Researcher: The target is an XRE family transcriptional regulator from Paenibacillaceae.

Target sequence: MVSEMSYDSIQEIEIIRKRAAMVVALIELRESKGWTQAELARRAGMKQSAIARFESDTTAPRIDTIIRVAMALGVDLTLMPSDPSRNEQAAAAMV

Starting nanobody, numbered sequentially along the chain: QVQLVESGGGLVQAGGSLRLSCAASGSNDGVIFIGWYRQAPGKQRELVAVIFRDGYTYYADSVEGRSTISSDNAKNTVYLQLSSLKPEDTAVYYCNAFVILRGGGLEYIDYWGQGTQVTVSS

This is the structural model for those sequences.
């Protein structure tokens, strides 16, 4: 069933899934440090409400927000070449 | 685990309307969104719409303006209202839940219902 999804549908849903996964990963990192949302906000120079909104699954965060949160958590955002087998795995997981 | 049961499909004349239901049961831990997909004979499955826990929605271009996705959290049910139906909307419609489980790494899980047939006659 997964291999039967259209390319456009795969692209749109994959963007949504990757965005959600990135946010969840950053939440997990904050929690592993024992930090509250307020503590992360203080370190990032942001309001706590902005962290709460960032960690919700409402609207897509701005790239600047992601970078600011990542910097406060002591991590970098990096670019990796796409792996065609990983793209097929992601499409299969959508079924 | 999430179990999904679709209902509300059937035969409808072009220009008509239909409401599909997806009843969810089981744990909602880690559910990111619930969505609807469809697959017409001889075609690839395509996304129709998704709804997030906070009510944010996304619609595929093919159904924009002719569909509404909504939820009733008290009933753990997600609805897809289809209107101005066309013969090309004929497909099996599937409910999906996208889940990210935490704890020692991220685990991505898709749950699917068995589908409900929508047939639009001209």
């Amino acid at each position: 069933m997964v291999s039967e999804m259209s390319y456009d549908s795969i692209q749109e849903i994959e963007i949504i899934r990757k965005r959600a996964a990135m946010v969840v990963a950053l939440i997990e990192l904050r929690e592993s440090k024992g930090w509250t949302q307020a503590e992360l906000a203080r370190r990032a120079g942001m309001k706590q409400s902005a962290i709460a909104r960032f960690e919700s699954d409402t609207t897509a965060p701005r790239i600047d927000t992601i970078i600011r949160v990542a910097m406060a958590l002591g991590v970098d955002l990096t670019l990796m070449p796409s792996d065609p087998s990983r793209n097929e795995q992601a499409a299969a997981a959508m079924v | 685990q999430v179990q999904l049961v679709e209902s509300g499909g059937g035969l409808v004349q072009a220009g008509g309307s239909l409401r599909l239901s997806c009843a969810a049961s089981g744990s909602n831990d880690g559910v990111i969104f619930i969505g609807w997909y469809r697959q017409a004979p001889g075609k690839q499955r395509e996304l129709v719409a998704v709804i997030f826990r906070d009510g944010y929605t996304y619609y595929a271009d093919s159904v924009e303006g002719r569909s509404t996705i909504s939820s009733d959290n008290a009933k753990n049910t997600v609805y897809l209202q289809l209107s101005s139906l066309k013969p090309e909307d004929t497909a099996v419609y599937y409910c999906n839940a996208f889940v990210i489980l935490r704890g020692g790494g991220l685990e991505y899980i898709d749950y699917w219902g068995q589908g409900t047939q929508v047939t639009v006659s001209s």

The structures and binding changes here are computed predictions, not measurements.

Do F33Y and Y108E together favour binding or disfavour it?

Modeller: They favour it, in the prediction. In CDR1, Y33 keeps phenylalanine's contacts with the target's I13 and I16, and adds a hydrogen bond to its R17. In CDR3, E108 largely gives up tyrosine's contact with target A21. The new bond plausibly helps, though neither edit is isolated. Both carry forward.

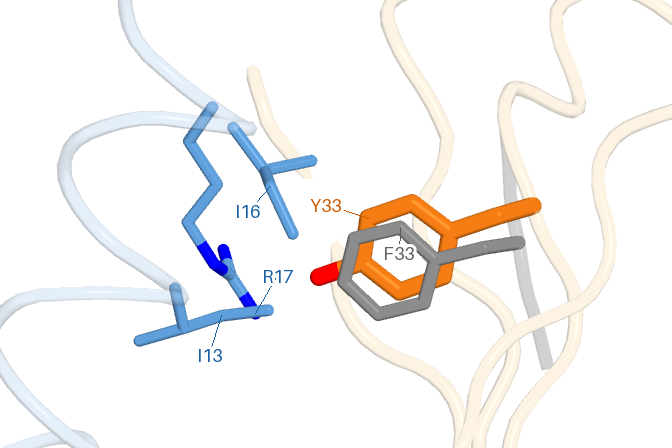
F33Y beside target I13, I16 and R17, with the old side chain gray, the new one orange and target residues blue. Throughout, dashed lines are the polar contacts of just the one model drawn; a bond that most other predictions lack is treated as absent in the text.

Researcher: Rank I32T, Y33V and L106F against the best design so far.

Modeller: The best design so far is predicted to bind far more strongly. The mutant has no reliable placement, so its contacts are unknown. Binder I32 only grazes the target beforehand, but valine cannot make Y33's hydrogen bond, and phenylalanine adds bulk where L106 meets target V24 and A25. Either could contribute.

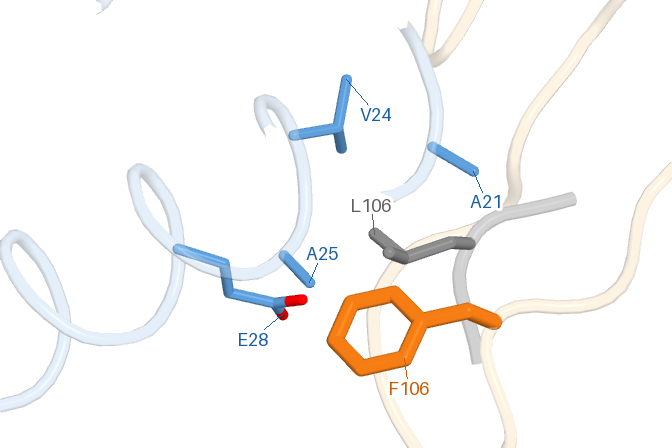
L106F with target A21, V24, A25 and E28.

Researcher: Characterise the outcome of F52Y, G103P and E108R.

Modeller: Predicted binding is impaired, and the binder shifts. In CDR2, Y52 leaves target I16 for T58 while staying against D57. Proline has no backbone NH, which may explain why position 103 loses its hydrogen bond to target E28, although binder G104 picks one up. R108 restores contact with target A21, but the set is dropped.

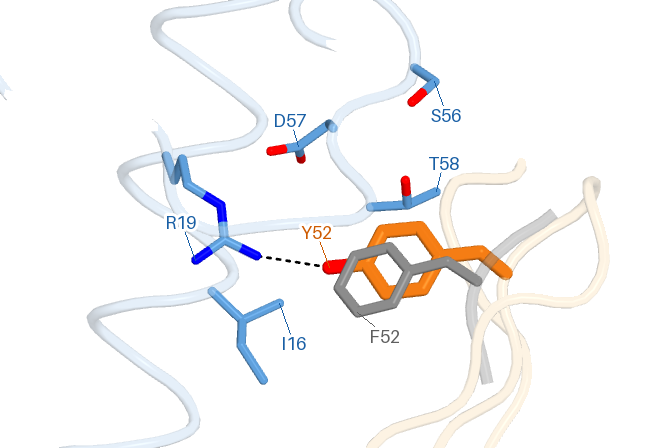
F52Y with target I16, R19, S56, D57 and T58.

Researcher: L106V: good idea or bad for binding?

Modeller: Neither, really; modelled binding holds steady. The shorter CDR3 side chain lets go of target V24 but still rests against A25, so leucine's extra reach seems dispensable. Leucine stays for now.

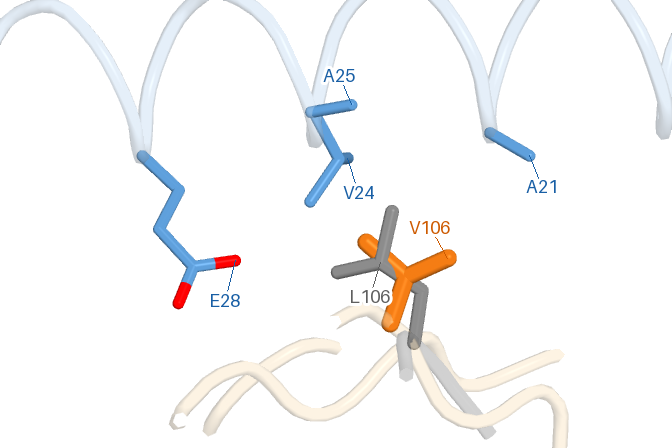
L106V with target A21, V24, A25 and E28.

Researcher: Do F52D, I100V and D110E weaken or strengthen the grip?

Modeller: They weaken the predicted grip and move the binder. D52 loses target I16 and D57, and its negative charge may sit poorly near that aspartate. V100 keeps target V24 but no longer reaches A20 or A21. E110 preserves the salt bridge to target R17, making the other edits likelier causes.

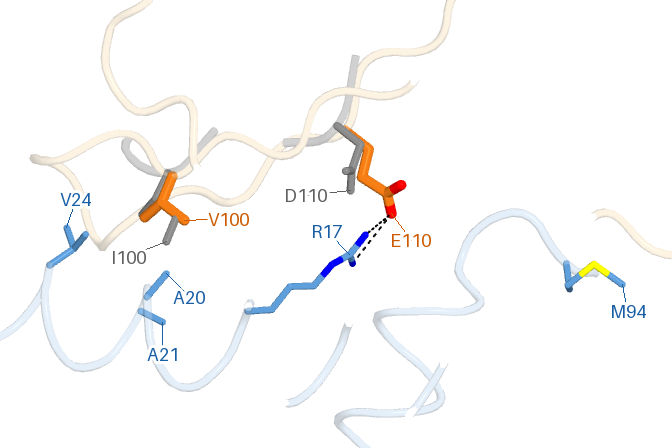
I100V and D110E with target R17, A20, A21, V24 and M94.

Researcher: Does L101R favour binding?

Modeller: It seems neutral in the prediction. Neither side chain at this CDR3 position makes lasting contact with the target. Some contacts elsewhere loosen, including binder D54's hydrogen bond to target S56, without apparent cost. It is not kept.

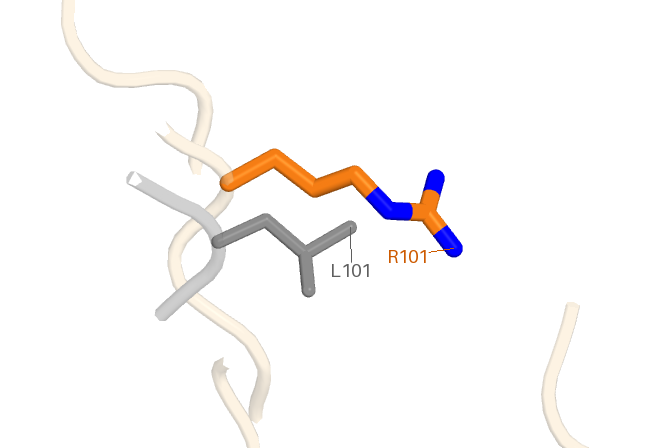
L101R, with no target residue close enough to draw.

Researcher: How does a mutant with R102A, G103Y and D110F rank?

Modeller: The best design so far is expected to bind more strongly. A102 loses the salt bridge to target E31, Y103 the backbone hydrogen bond to target E28, and F110 the salt bridge to target R17. The phenylalanine lies against the target's R17, A90 and A93 instead, which apparently cannot make up for those polar links.

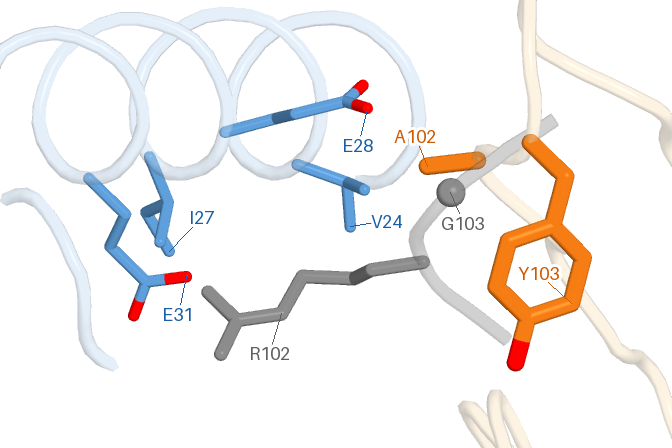
R102A and G103Y with target V24, I27, E28 and E31.

Researcher: What is the outcome of R102Y with D110E?

Modeller: Impaired binding is predicted. E110 still pairs with target R17. Y102 touches target E28 but loses V24 and the salt bridge to E31, and binder G103's hydrogen bond goes too. That suggests this acidic patch prefers arginine, although the edit is not isolated.

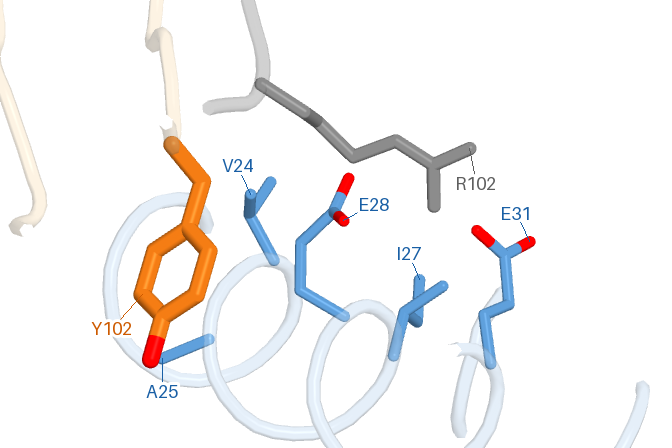
R102Y with target V24, A25, I27, E28 and E31.

Researcher: Is F52V a good idea or a bad one?

Modeller: A good one; predicted affinity rises. Valine keeps target I16 and releases D57. Binder D54 and Y56 leave the target's S56–T58 stretch, and Y56 now touches target I16 and hydrogen-bonds to E12. A small nonpolar residue may let CDR2 settle against that helix, which would fit the poorer mutants carrying tyrosine or aspartate here. V52 carries forward.

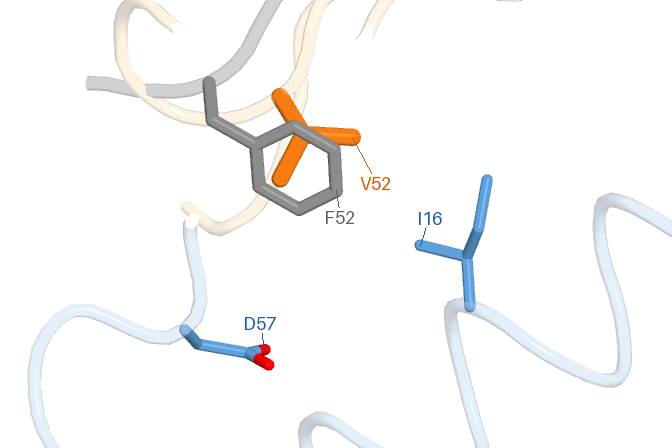
F52V with target I16 and D57.

Researcher: Do R53L and G55T strengthen or weaken the grip?

Modeller: Neither; the computed grip is essentially unchanged. L53 rests against target T58, which arginine only skims, and T55 brushes target D57 and T58 where glycine has no stable contact. Touching this loop seems to earn little, and neither edit stays.

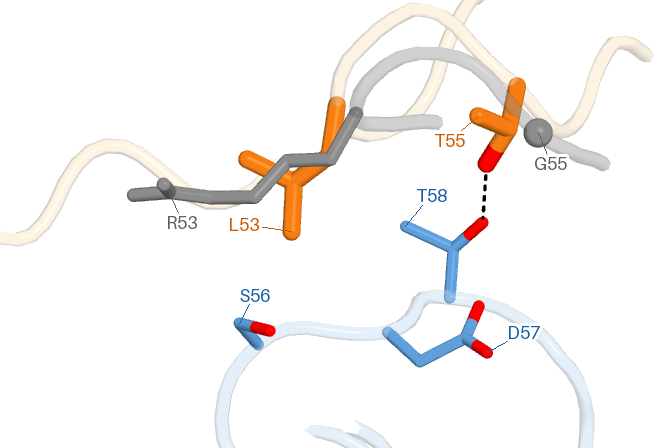
R53L and G55T with target S56, D57 and T58.

Researcher: Do F98L, L106I and D110Y favour binding or disfavour it?

Modeller: The prediction disfavours them. L98 still touches target R17, and I106 adds target V24 to A25. But Y110 trades its salt bridge for contact with target A93 and M94, and binder Y33's hydrogen bond disappears. Losing these polar partners for target R17 is a plausible cause.

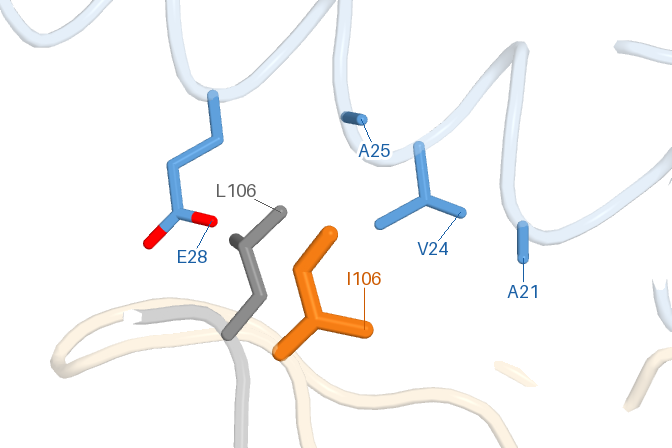
L106I with target A21, V24, A25 and E28.

Researcher: Rank F98L alone against the best design so far.

Modeller: The mutant is predicted to bind more weakly. Leucine still contacts target R17, binder R102 loses target V24, and salt bridges appear from binder R53 to target D57 and from binder E108 to target R17. These contacts do not clearly explain the drop. Perhaps an aromatic face suits arginine's flat, charged end better.

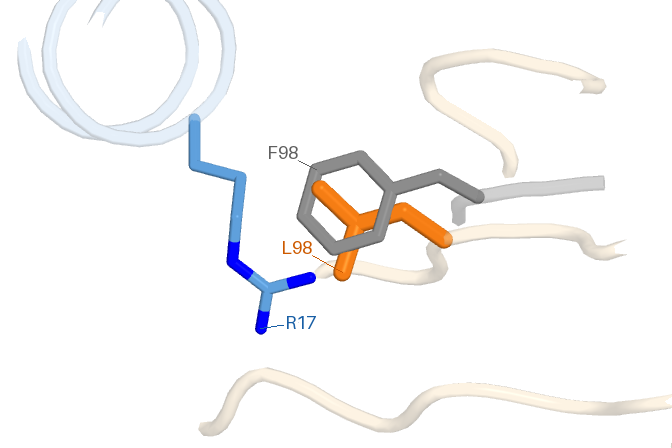
F98L with target R17.

Researcher: Characterise N28L, Y58I and L106V together.

Modeller: Predicted binding improves. Position 28, in CDR1, stays clear of the target. I58 keeps target S9 and E12 and adds nonpolar I13, while binder Y59 gains a backbone hydrogen bond to that serine. V106 touches target V24 as well as A25. Since L106V alone looks neutral on the earlier design, Y58I is the likeliest contributor, though unproven. All are retained.

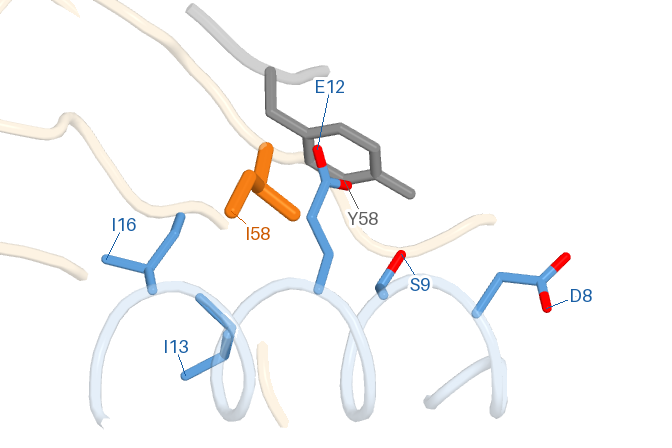
Y58I with target D8, S9, E12, I13 and I16.

Researcher: Is L101R a good or bad idea on this background?

Modeller: Neither; expected binding holds steady. Again, neither side chain engages the target, and binder D61's lost contact with target S6 seems unimportant. Leucine remains.

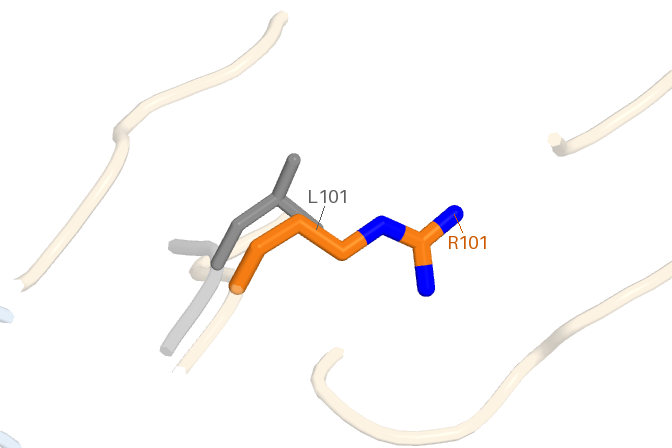
L101R, with no target residue within drawing range.

Researcher: Do V99L, E107R and I109V weaken or strengthen the grip?

Modeller: The modelled grip stays about the same. None of these CDR3 positions holds a target contact before or after, which probably explains the tolerance, even though binder Y37 leaves target M94 and binder Y56 leaves target I16. None is kept.

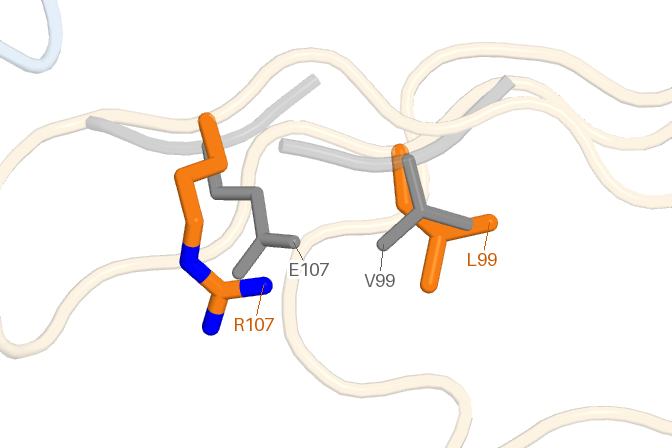
V99L and E107R, with no target residue near enough to show.

Researcher: Does E107R by itself favour binding?

Modeller: It appears to make no difference to predicted binding. The charge reverses, but neither side chain has a steady partner on the target. Glutamate stays.

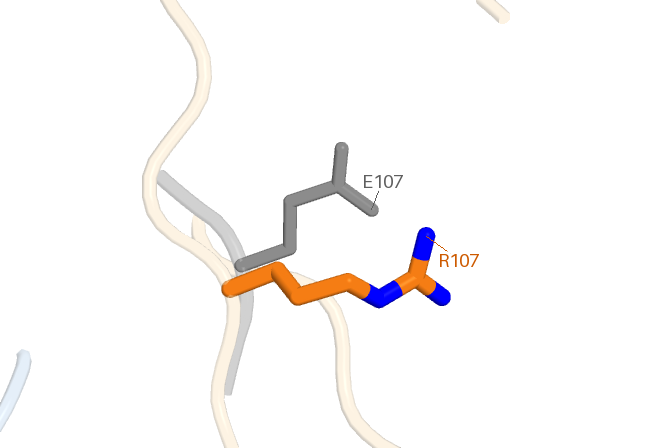
E107R, with no target residue close enough to draw.

Researcher: Where do D54Q, I58L and V106T rank together?

Modeller: Below the best design so far in predicted binding. Q54 loses target T58, while T106 keeps target V24 and A25. L58 holds target E12 and I13 but loses S9, and the hydrogen bonds from binder Y56 and Y59 to that helix vanish. Isoleucine's shape may position its neighbours better, though the blame could be shared.

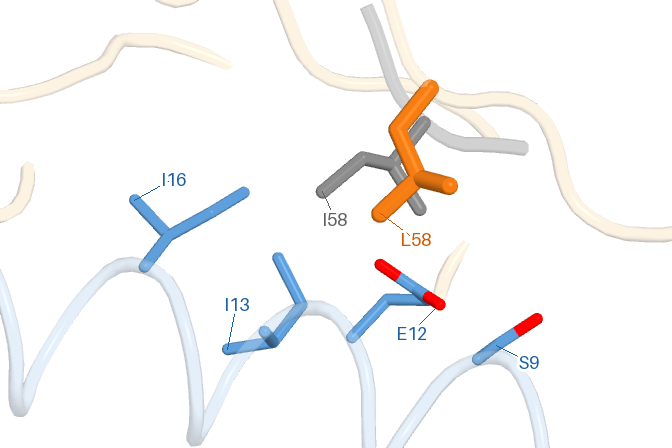
I58L with target S9, E12, I13 and I16.

Researcher: Characterise the outcome of Y33F with I58T.

Modeller: Predicted binding is greatly impaired. F33 touches target I13, I16 and R17, but has no hydroxyl to bond with the arginine. T58 on the binder hydrogen-bonds to target E12 yet loses S9 and I13. Binder Y37 and W112 also leave target M94. Both edited sites seem to give up something useful, but their shares cannot be separated.

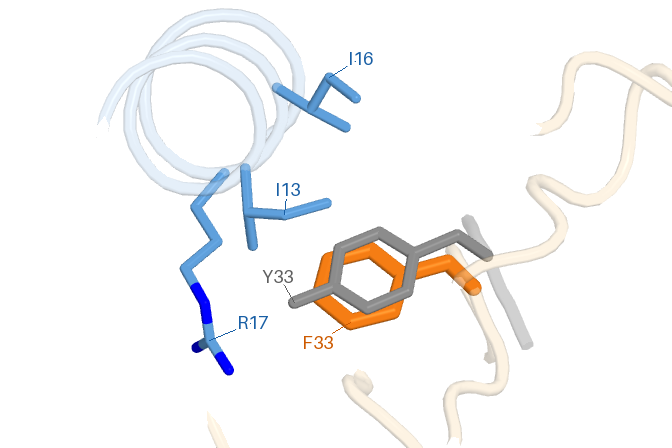
Y33F with target I13, I16 and R17.

Researcher: V50I, Y59R and G105D: good idea or bad?

Modeller: Bad; computed binding drops. I50 still contacts target I13, but binder I58 no longer does, perhaps through crowding. R59 loses the backbone hydrogen bond to target S9. D105 makes no lasting contact, and puts a negative charge where glycine grazes target E28. Any of these could contribute.

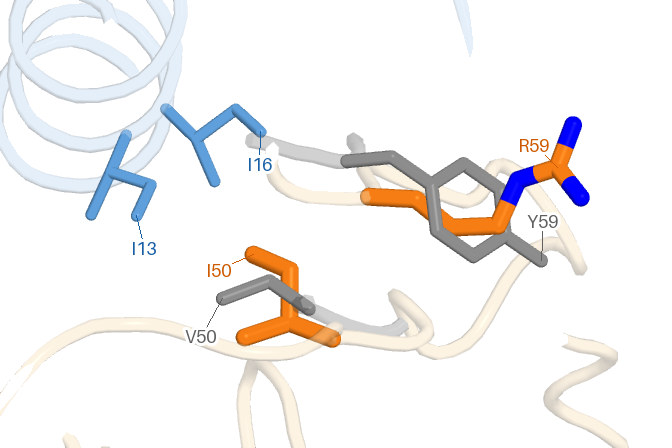
V50I and Y59R with target I13 and I16.

Researcher: Which design comes out best overall?

Modeller: The one carrying N28L, F33Y, F52V, Y58I, L106V and Y108E. It is predicted to bind far better than the start, with moderate confidence in the interface.

Final sequence: QVQLVESGGGLVQAGGSLRLSCAASGSLDGVIYIGWYRQAPGKQRELVAVIVRDGYTIYADSVEGRSTISSDNAKNTVYLQLSSLKPEDTAVYYCNAFVILRGGGVEEIDYWGQGTQVTVSS

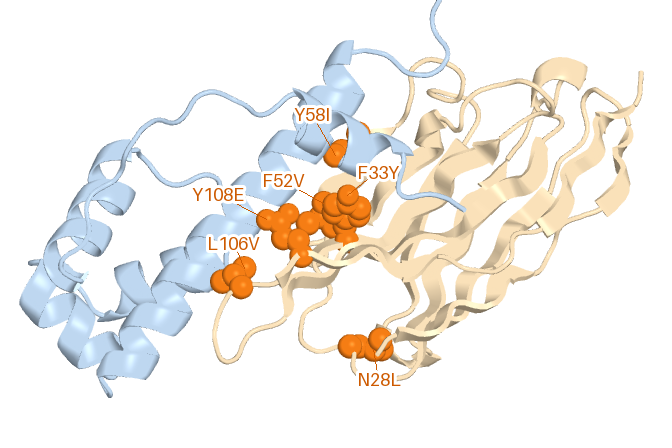
The final complex, with the target pale blue, the binder pale orange and side chains that differ from the start as orange spheres.

Researcher: What does this target want from a binder?

Modeller: The predictions favour a binder lying along the target helix from S9 to E31. Around target R17, they favour binder Y33 for hydrogen bonding, aromatic F98 and an acid at 110. Near the target's S9, E12, I13 and I16, they favour compact nonpolar residues at binder 50, 52 and 58, with hydrogen bonds from Y56 and the Y59 backbone.

Further along, binder I100 and V106 cover the target's nonpolar A20, A21, V24 and A25. Binder R102 pairs with target E31, and the G103 backbone bonds to target E28. The binder's framework residues Y37, R45 and W112 meet target M94.

The predictions argue against leucine at binder 98 and, less directly because the edits come in groups, against removing the Y33 hydroxyl, neutralising 102 or 110, replacing G103, or putting polar side chains at 52 or 58. Binder positions 53, 55, 99, 101, 107 and 109 tolerate the edits tried but offer no predicted gain.